# Mutating a minibinder against a Flavicella ecotin family protein

The target is an ecotin family protein from Flavicella.

Target sequence: MRVYITLLVSSLLILMSCTSTEESDPPAEKKFADYDLSMYPESSDTLSRYIIELPIEEDEGLFNLEIWAGKSAKVDCNKHSLAGKFNRKTVQGWGYSYYVFETDGMMMSTQMACPEENLTEKVVRSKTEHVRYNSKLPVVVYCPKNIAIEYAIWSKSATPIKAILK

Starting minibinder: VSILELIRRLHYYYLKMKYYARRSPRLKRLYTRYYPRTMEQISRYFRENGYDMEDFPSFLAENKGVYDFRIFRRRFLRLLRRLQ

The two are predicted to dock like this:
């Protein structure tokens, strides 16, 4: 006895669905996990709390997350950078990681002659911190009130490309 | 104390915290004190074995609705095999 006859009709429907879904459809909408923030410290009078929620991806090993701090300041034509670093911390008793951006607010700049004395408002950035791409957990970042957190997501090709032997 | 006993305790305390959340603030607070102590011991186990510290919290997030400890334990053992 084989139950394959009734499954043939189901197989045809499955084939039509699989064929049309993956190759010809518009890109699927990004999905996010349902994040629980209750274990993380709340913002304080001195620290803001920023939350980064990462889309769920099929192969998250193809992705990297980069975060940095930014401070608005009036600056000359030189290139400016914000001093500081991200310290990775663990919520006591929970094993969850978060980041604290620590800075004395000092900025460094190049030393070009600027032909104009005008200052312009720019976002001066810190060094970038590399963070594991893991959509199952929020990326929680604390920083001083006058600092904002920005991020970028990087991806690589799924298929490796061979180098040329010469 | 074995890692399997630690995850049994953690799972139990979590379920008690959920059960008492709308029934008894006092009992919820009691289990809220137990849970982080157990979590710290599990975190030490992961650190001592060289596992990524995010792997267990990720496991918890994926399995927060698992009421039956036998299922929870089986999935945890599967996690450990992948990490080793």
């Amino acid at each position: 006895m084989r139950v394959y006859i009734t499954l043939l009709v189901s197989s045809l429907l499955i084939l039509m669905s699989c064929t049309s879904t993956e190759e010809s459809d518009p890109p699927a909408e990004k999905k996010f996990a349902d994040y629980d923030l209750s274990m993380y410290p709340e913002s304080s009078d001195t620290l803001s709390r920023y939350i980064i929620e990462l889309p769920i991806e099929e192969d998250e090993g193809l992705f990297n997350l980069e975060i940095w701090a930014g401070k608005s300041a009036k600056v000359d034509c030189n290139k400016h950078s914000l001093a500081g670093k991200f310290n990775r911390k663990t919520v006591q008793g929970w094993g969850y990681s978060y980041y604290v951006f620590e800075t004395d607010g000092m900025m460094m700049s190049t030393q070009m002659a600027c032909p104009e004395e005008n200052l312009t408002e720019k976002v001066v950035r810190s060094k970038t911190e590399h963070v594991r791409y893991n959509s199952k957990l929020p990326v929680v970042v604390y920083c001083p009130k006058n600092i904002a957190i920005e991020y970028a997501i990087w991806s690589k090709s799924a298929t490796p490309i061979k180098a040329i032997l010469k | 104390v074995s890692i399997l006993e630690l995850i049994r305790r953690l799972h139990y305390y979590y379920l008690k915290m959920k059960y008492y959340a709308r029934r008894s603030p006092r009992l919820k607070r009691l289990y809220t004190r137990y849970y982080p102590r157990t979590m710290e011991q599990i975190s030490r186990y992961f650190r001592e074995n060289g596992y990524d510290m995010e792997d267990f919290p990720s496991f918890l997030a994926e399995n927060k609705g698992v009421y039956d400890f036998r299922i929870f334990r089986r999935r945890f053992l599967r996690l450990l095999r992948r990490l080793q």

All structures and outcomes here are computed predictions, and none has been checked by experiment.

## Variant 1: S43->Q

Binder S43, in helix 2, only grazes target W94 and G95. The predicted effect of S43->Q is unfavorable for binding, and the starting design remains the current lead.

The longer Q43 forms a hydrogen bond to the backbone of target G95. The added contact does not explain the result, though the cost of fixing a flexible polar side chain in this arrangement may exceed what the bond returns.

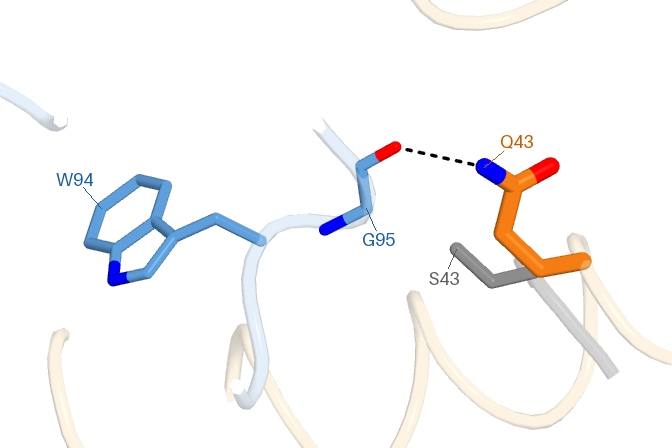
Binder S43->Q near target W94 and G95, with the old side chain in gray, the new one in orange and target residues in blue. These views use one predicted model apiece and draw its polar contacts as dashes; a bond that most other predictions lack is treated as absent in the text.

## Variant 2: S58->W

Binder S58, in helix 3, hydrogen-bonds to target N134 and rests against target K136. The call on S58->W is much worse predicted binding, and the mutation is dropped.

The variant has no reliable placement on the target. Tryptophan removes the serine hydroxyl and puts a large ring system in its place, so it probably both breaks the hydrogen bond and crowds the target loop.

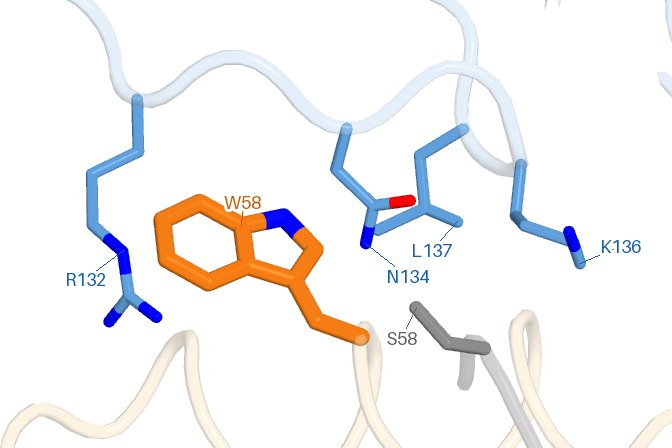
Binder S58->W with target R132, N134, K136 and L137.

## Variant 3: P57->R

Binder P57, in helix 3, lies against target Y96 and L137. P57->R likely makes the design a looser binder than the current lead, according to the prediction, and is not kept.

R57 retains both contacts and adds target G95, while binder E54 gains a contact with target R132. More contacts bring no benefit here. One plausible reason is that a positive charge is poorly suited to a spot between an aromatic ring and a leucine, in a site already rich in basic residues.

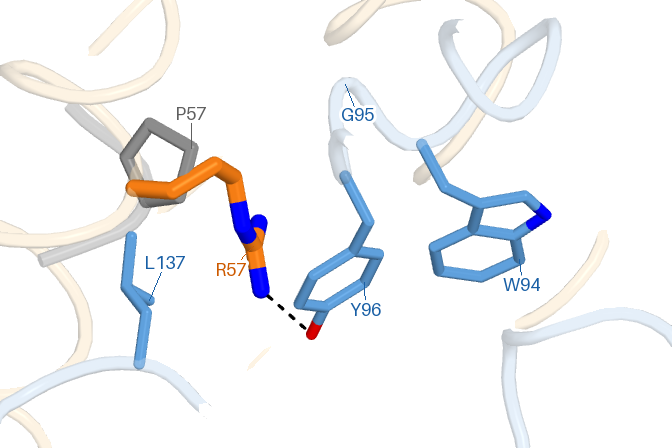
Binder P57->R with target W94, G95, Y96 and L137.

## Variant 4: K16->Q

Binder K16, in helix 1, has no consistent contact with the target. Predicted binding by the K16->Q variant trails that of the current lead by a wide margin, so K16 stays.

No dependable bound arrangement emerges, and the contacts do not explain why. The lysine may matter to the binder's own fold or charge distribution.

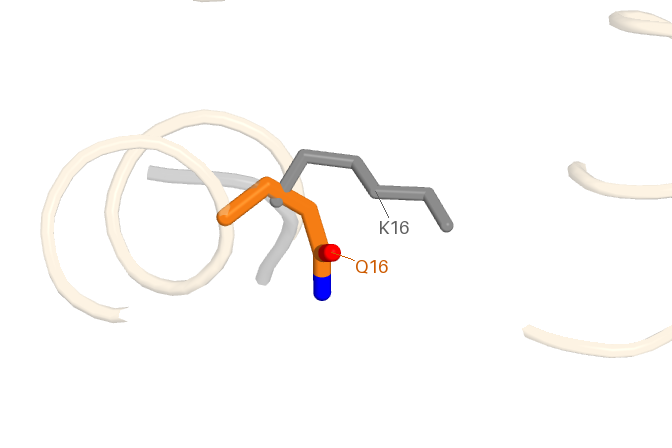
Binder K16->Q, with the variant overlaid on the earlier design's pose and no target residue near enough to draw.

## Variant 5: E54->K

Binder E54, in helix 3, forms a salt bridge with target R88, hydrogen-bonds to target N134 and touches target L137. The computed effect of E54->K is strongly unfavorable for binding, and the current lead is unchanged.

The binder's position on the target becomes uncertain. Charge reversal is the likely cause, since lysine would turn the attraction to target R88 into repulsion, with the positive target R132 also nearby.

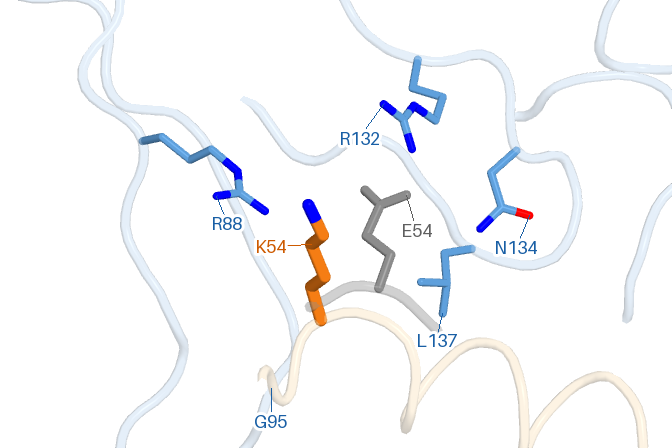
Binder E54->K with target R88, G95, R132, N134 and L137.

## Variant 6: S43->H and L77->R

Binder S43 brushes target W94 and G95, while binder L77, in helix 4, makes no lasting target contact. For S43->H with L77->R, the call is much worse predicted binding. Neither is carried forward.

The complex is too uncertain for new contacts to be assigned. Histidine might fit poorly against the target backbone, or arginine might disturb the binder's hydrophobic packing, but this pair cannot separate the two.

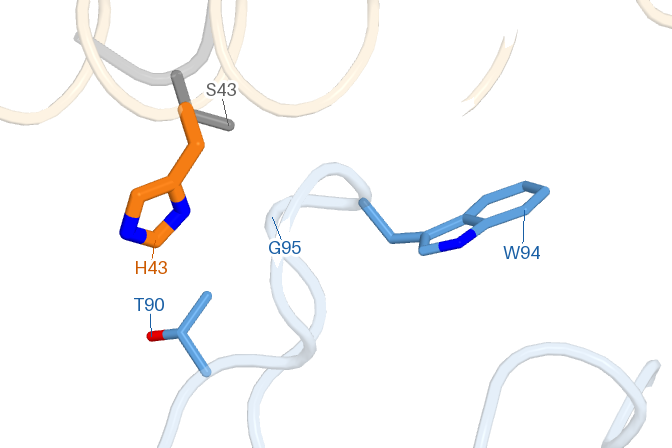
Binder S43->H with target T90, W94 and G95, the variant overlaid on the earlier design's pose.

## Variant 7: L60->K

Binder L60, in helix 3, makes only glancing contact with target Y96. L60->K is expected to make the design a far looser binder than the current lead, and it is discarded.

The variant does not settle into a credible pose. So light a contact seems insufficient to explain so large a loss. Leucine may instead support the binder's fold, or occupy a sheltered spot where a charge is costly.

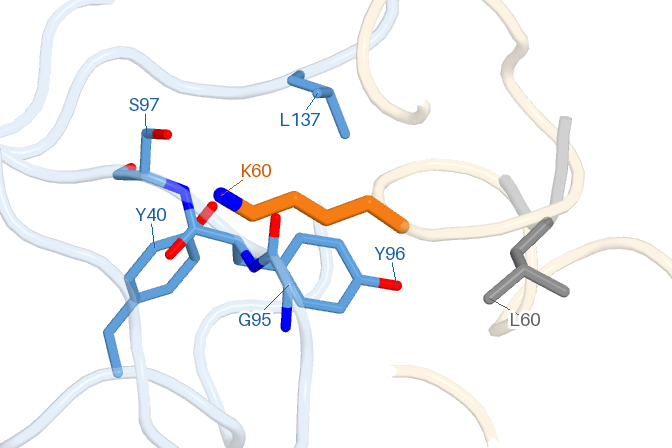
Binder L60->K, superimposed on the earlier design's pose, with target Y40, G95, Y96, S97 and L137.

## Variant 8: E62->K

Binder E62, in helix 3, lies alongside target K136 and forms a salt bridge with it. Modelled binding by the E62->K variant falls far behind that of the current lead, which is retained.

No trustworthy pose is found. The mutation would set one lysine opposite another, probably replacing an attractive pair with a repulsive one.

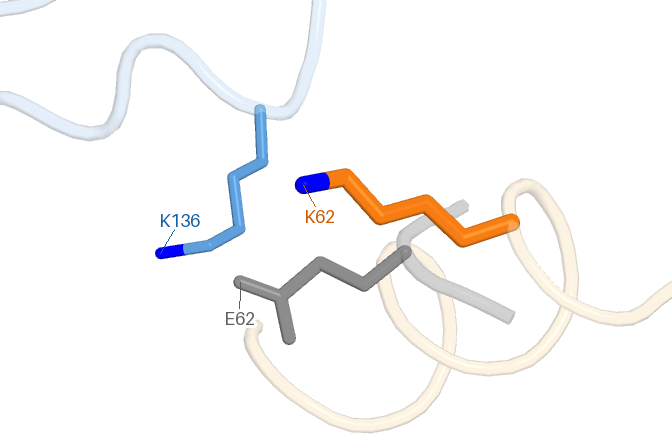
Binder E62->K with target K136.

## Variant 9: E54->Q and L60->F

Binder E54 engages target R88, N134 and L137, and binder L60 skims target Y96. The predicted effect of E54->Q with L60->F is unfavorable for binding, so both are set aside.

Q54 keeps the hydrogen bond to target N134 and the contact with L137, but loses the salt bridge to R88. F60 still only skims target Y96. Elsewhere, binder M39 gains contact with target Y96 and binder E40 with target G93. Binder E62 loses its salt bridge to target K136, and binder K64 loses both its salt bridge and its backbone hydrogen bond to target D34.

The lost charge pairs probably outweigh the added packing, although neither mutation can be blamed alone. Glutamine can stand in for glutamate as a hydrogen-bond partner, but it cannot supply the charge.

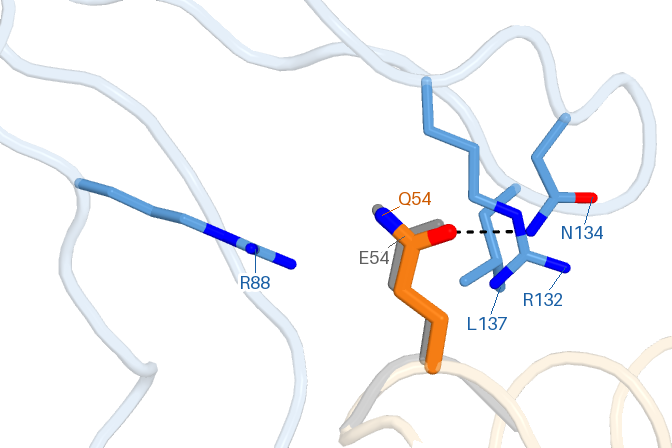
Binder E54->Q with target R88, R132, N134 and L137.

## Variant 10: E62->A

In the current lead, binder E62 meets target K136 through both side-chain contact and a salt bridge. The call on E62->A is much worse computed binding, and glutamate stays.

The binder cannot be placed with confidence. Alanine introduces no repulsion, so this result and E62->K together suggest that the glutamate itself is valuable. Variant 9 keeps a pose without this salt bridge, so the side chain's packing or its contribution to overall charge may also matter.

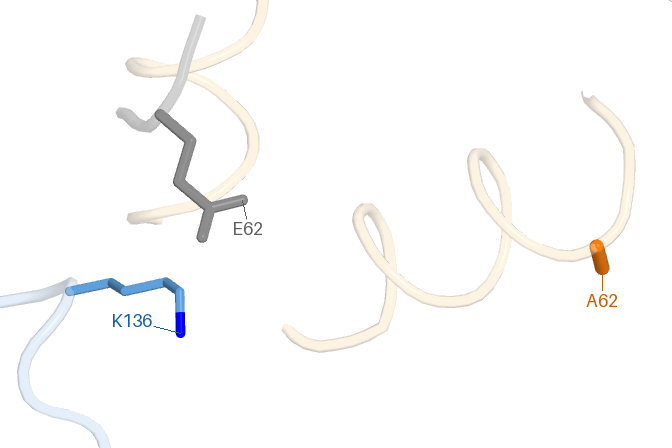
Binder E62->A with target K136, the variant overlaid on the earlier design's pose.

## Variant 11: E40->D and K64->A

Binder E40, in helix 2, lightly touches target G93. Binder K64, in a loop, forms a salt bridge with target D34 and hydrogen-bonds to its backbone. E40->D with K64->A is predicted to give a much looser binder than the current lead, and the pair is dropped.

There is no well-defined complex to inspect. Alanine cannot make either interaction with target D34, which offers one explanation. Aspartate is also shorter than glutamate and less favorable in a helix, so either mutation could contribute.

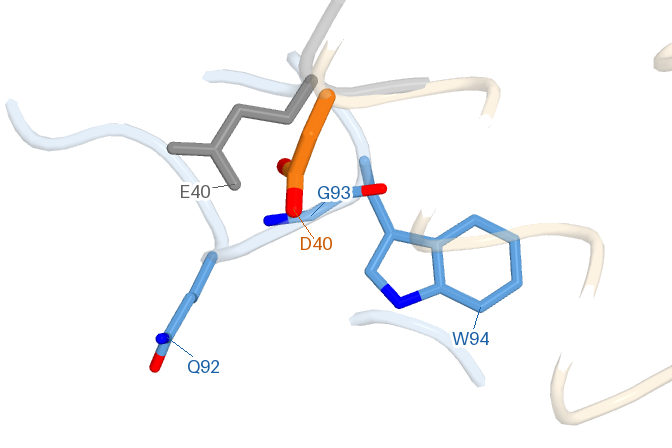
Binder E40->D with target Q92, G93 and W94.

## Variant 12: E54->R and S58->P

Binder E54 and S58 both hydrogen-bond to target N134. The first also contacts target R88 and L137, and the second target K136. Predicted binding by the variant with E54->R and S58->P lags far behind that of the current lead, and neither mutation is kept.

The prediction offers no convincing pose. Arginine reverses the charge at position 54, as lysine does in variant 5, while proline removes a hydroxyl and may distort helix 3. Both are plausible causes, and their shares are unknown.

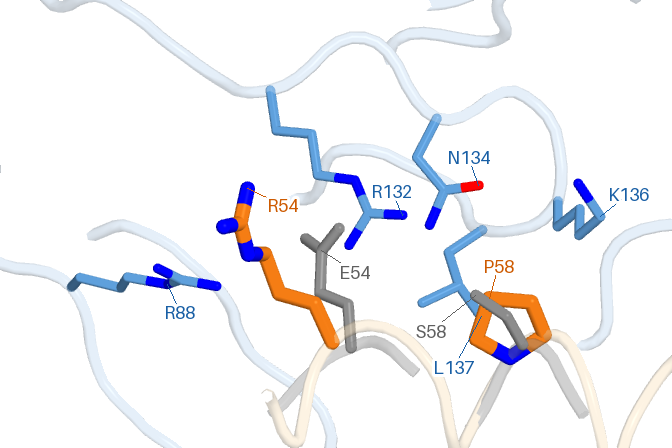
Binder E54->R and S58->P, superimposed on the earlier design's pose, with target R88, R132, N134, K136 and L137.

## Variant 13: P57->L

Binder P57 sits against the side chains of target Y96 and L137. The predicted effect of P57->L is favorable for binding, and this variant becomes the current lead.

L57 touches the same target residues, and binder E54 gains a contact with target R132. That gain also appears with P57->R, so it is unlikely to explain the improvement alone. More probably, leucine fits this hydrophobic patch better than proline does, without the charge that arginine brings.

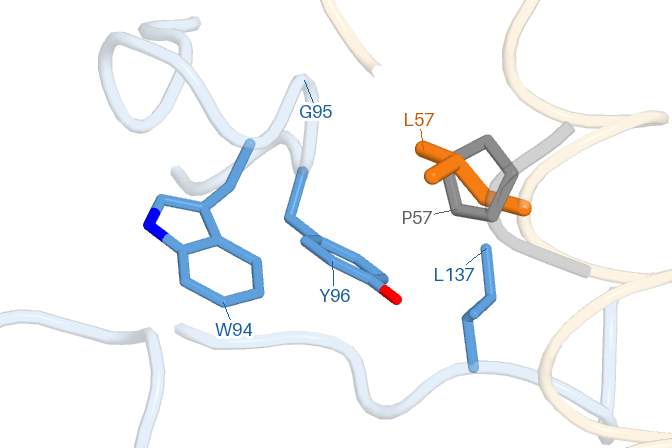
Binder P57->L with target W94, G95, Y96 and L137.

## Variant 14: P36->I

Binder P36, in helix 2, rests on target G93. The call on P36->I is better predicted binding, and the current lead now carries both I36 and L57.

I36 keeps the contact with target G93 and extends to target W94. Binder T32 also meets that tryptophan, while binder M39 loses contact with it. The branched hydrophobic side chain may cover the ring better, and removing a proline may let helix 2 take a more regular shape.

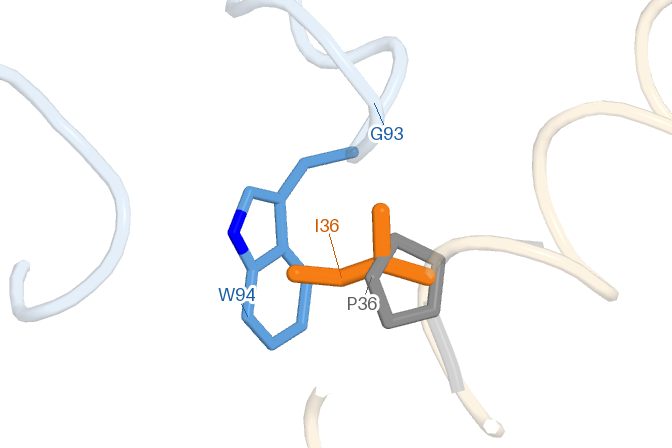
Binder P36->I with target G93 and W94.

## Variant 15: Y14->R and S43->Q

In the current lead, neither binder Y14 in helix 1 nor binder S43 in helix 2 holds a persistent target contact. Y14->R with S43->Q is expected to make the design a tighter binder than the current lead, and both are carried forward.

R14 has no regular partner on the target, while Q43 hydrogen-bonds to the backbone of target G93. In variant 1, the same glutamine bonds to target G95 and is unfavorable. The intervening proline replacements may have positioned it better, or R14 may help indirectly. Neither mutation is tried alone in this background, so the credit belongs to the pair.

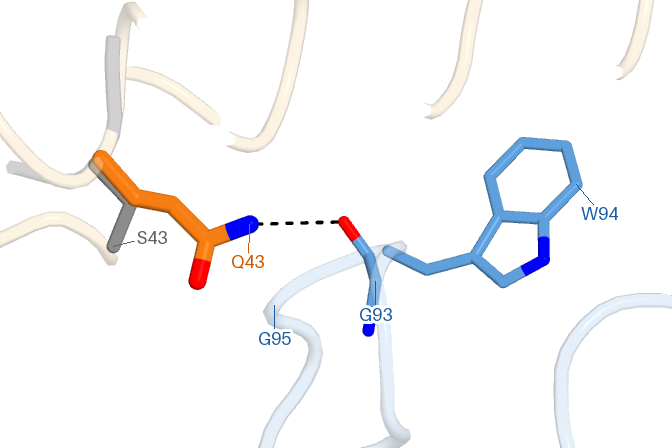
Binder S43->Q with target G93, W94 and G95.

## The design with Y14->R, P36->I, S43->Q and P57->L

Variant 15 is the best design overall. Its predicted binding is far better than that of the starting design, and its interface is modelled with confidence.

Final sequence: VSILELIRRLHYYRLKMKYYARRSPRLKRLYTRYYIRTMEQIQRYFRENGYDMEDFLSFLAENKGVYDFRIFRRRFLRLLRRLQ

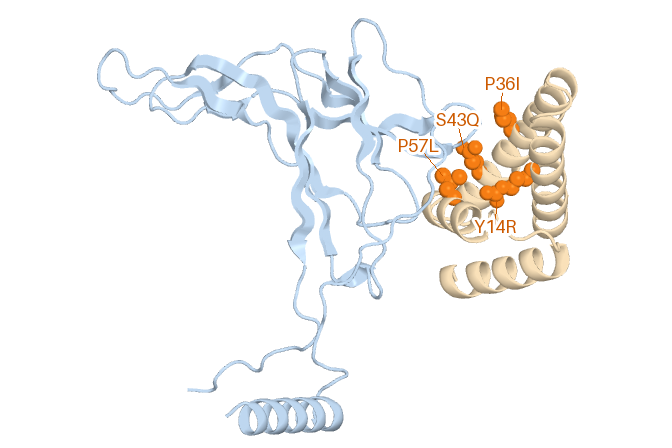
The whole final complex, with the target in pale blue, the binder in pale orange and the side chains that differ from the start as orange spheres.

## What this target wants from a binder

The predictions favor an acidic helix 3 facing the target's basic residues. In the best design, binder E54 pairs with target R88 and R132, binder D55 with target R132, and binder E62 with target K136. The small, polar binder S58 joins E54 in hydrogen bonding to target N134. Binder K64 supplies a positive charge for target D34, though neither it nor D55 is tested in isolation.

Beside these polar contacts, the predictions favor aliphatic side chains over proline: leucine at binder position 57 against target Y96 and L137, and isoleucine at position 36 against target G93 and W94. Binder T32 and Y35 also cover target W94, and binder E40 touches target G93. Glutamine at binder position 43 can reach the target backbone, but is favored only in the company of R14, I36 and L57.

On the binder, the predictions disfavor positive charge at positions 54, 57, 60 and 62, trimming E62 to alanine, and a bulky ring at position 58. They also favor keeping K16 and L60, despite little or no target contact. An extra hydrogen bond or contact does not by itself improve predicted binding, since the side chain's size and charge also appear to need to suit its surroundings.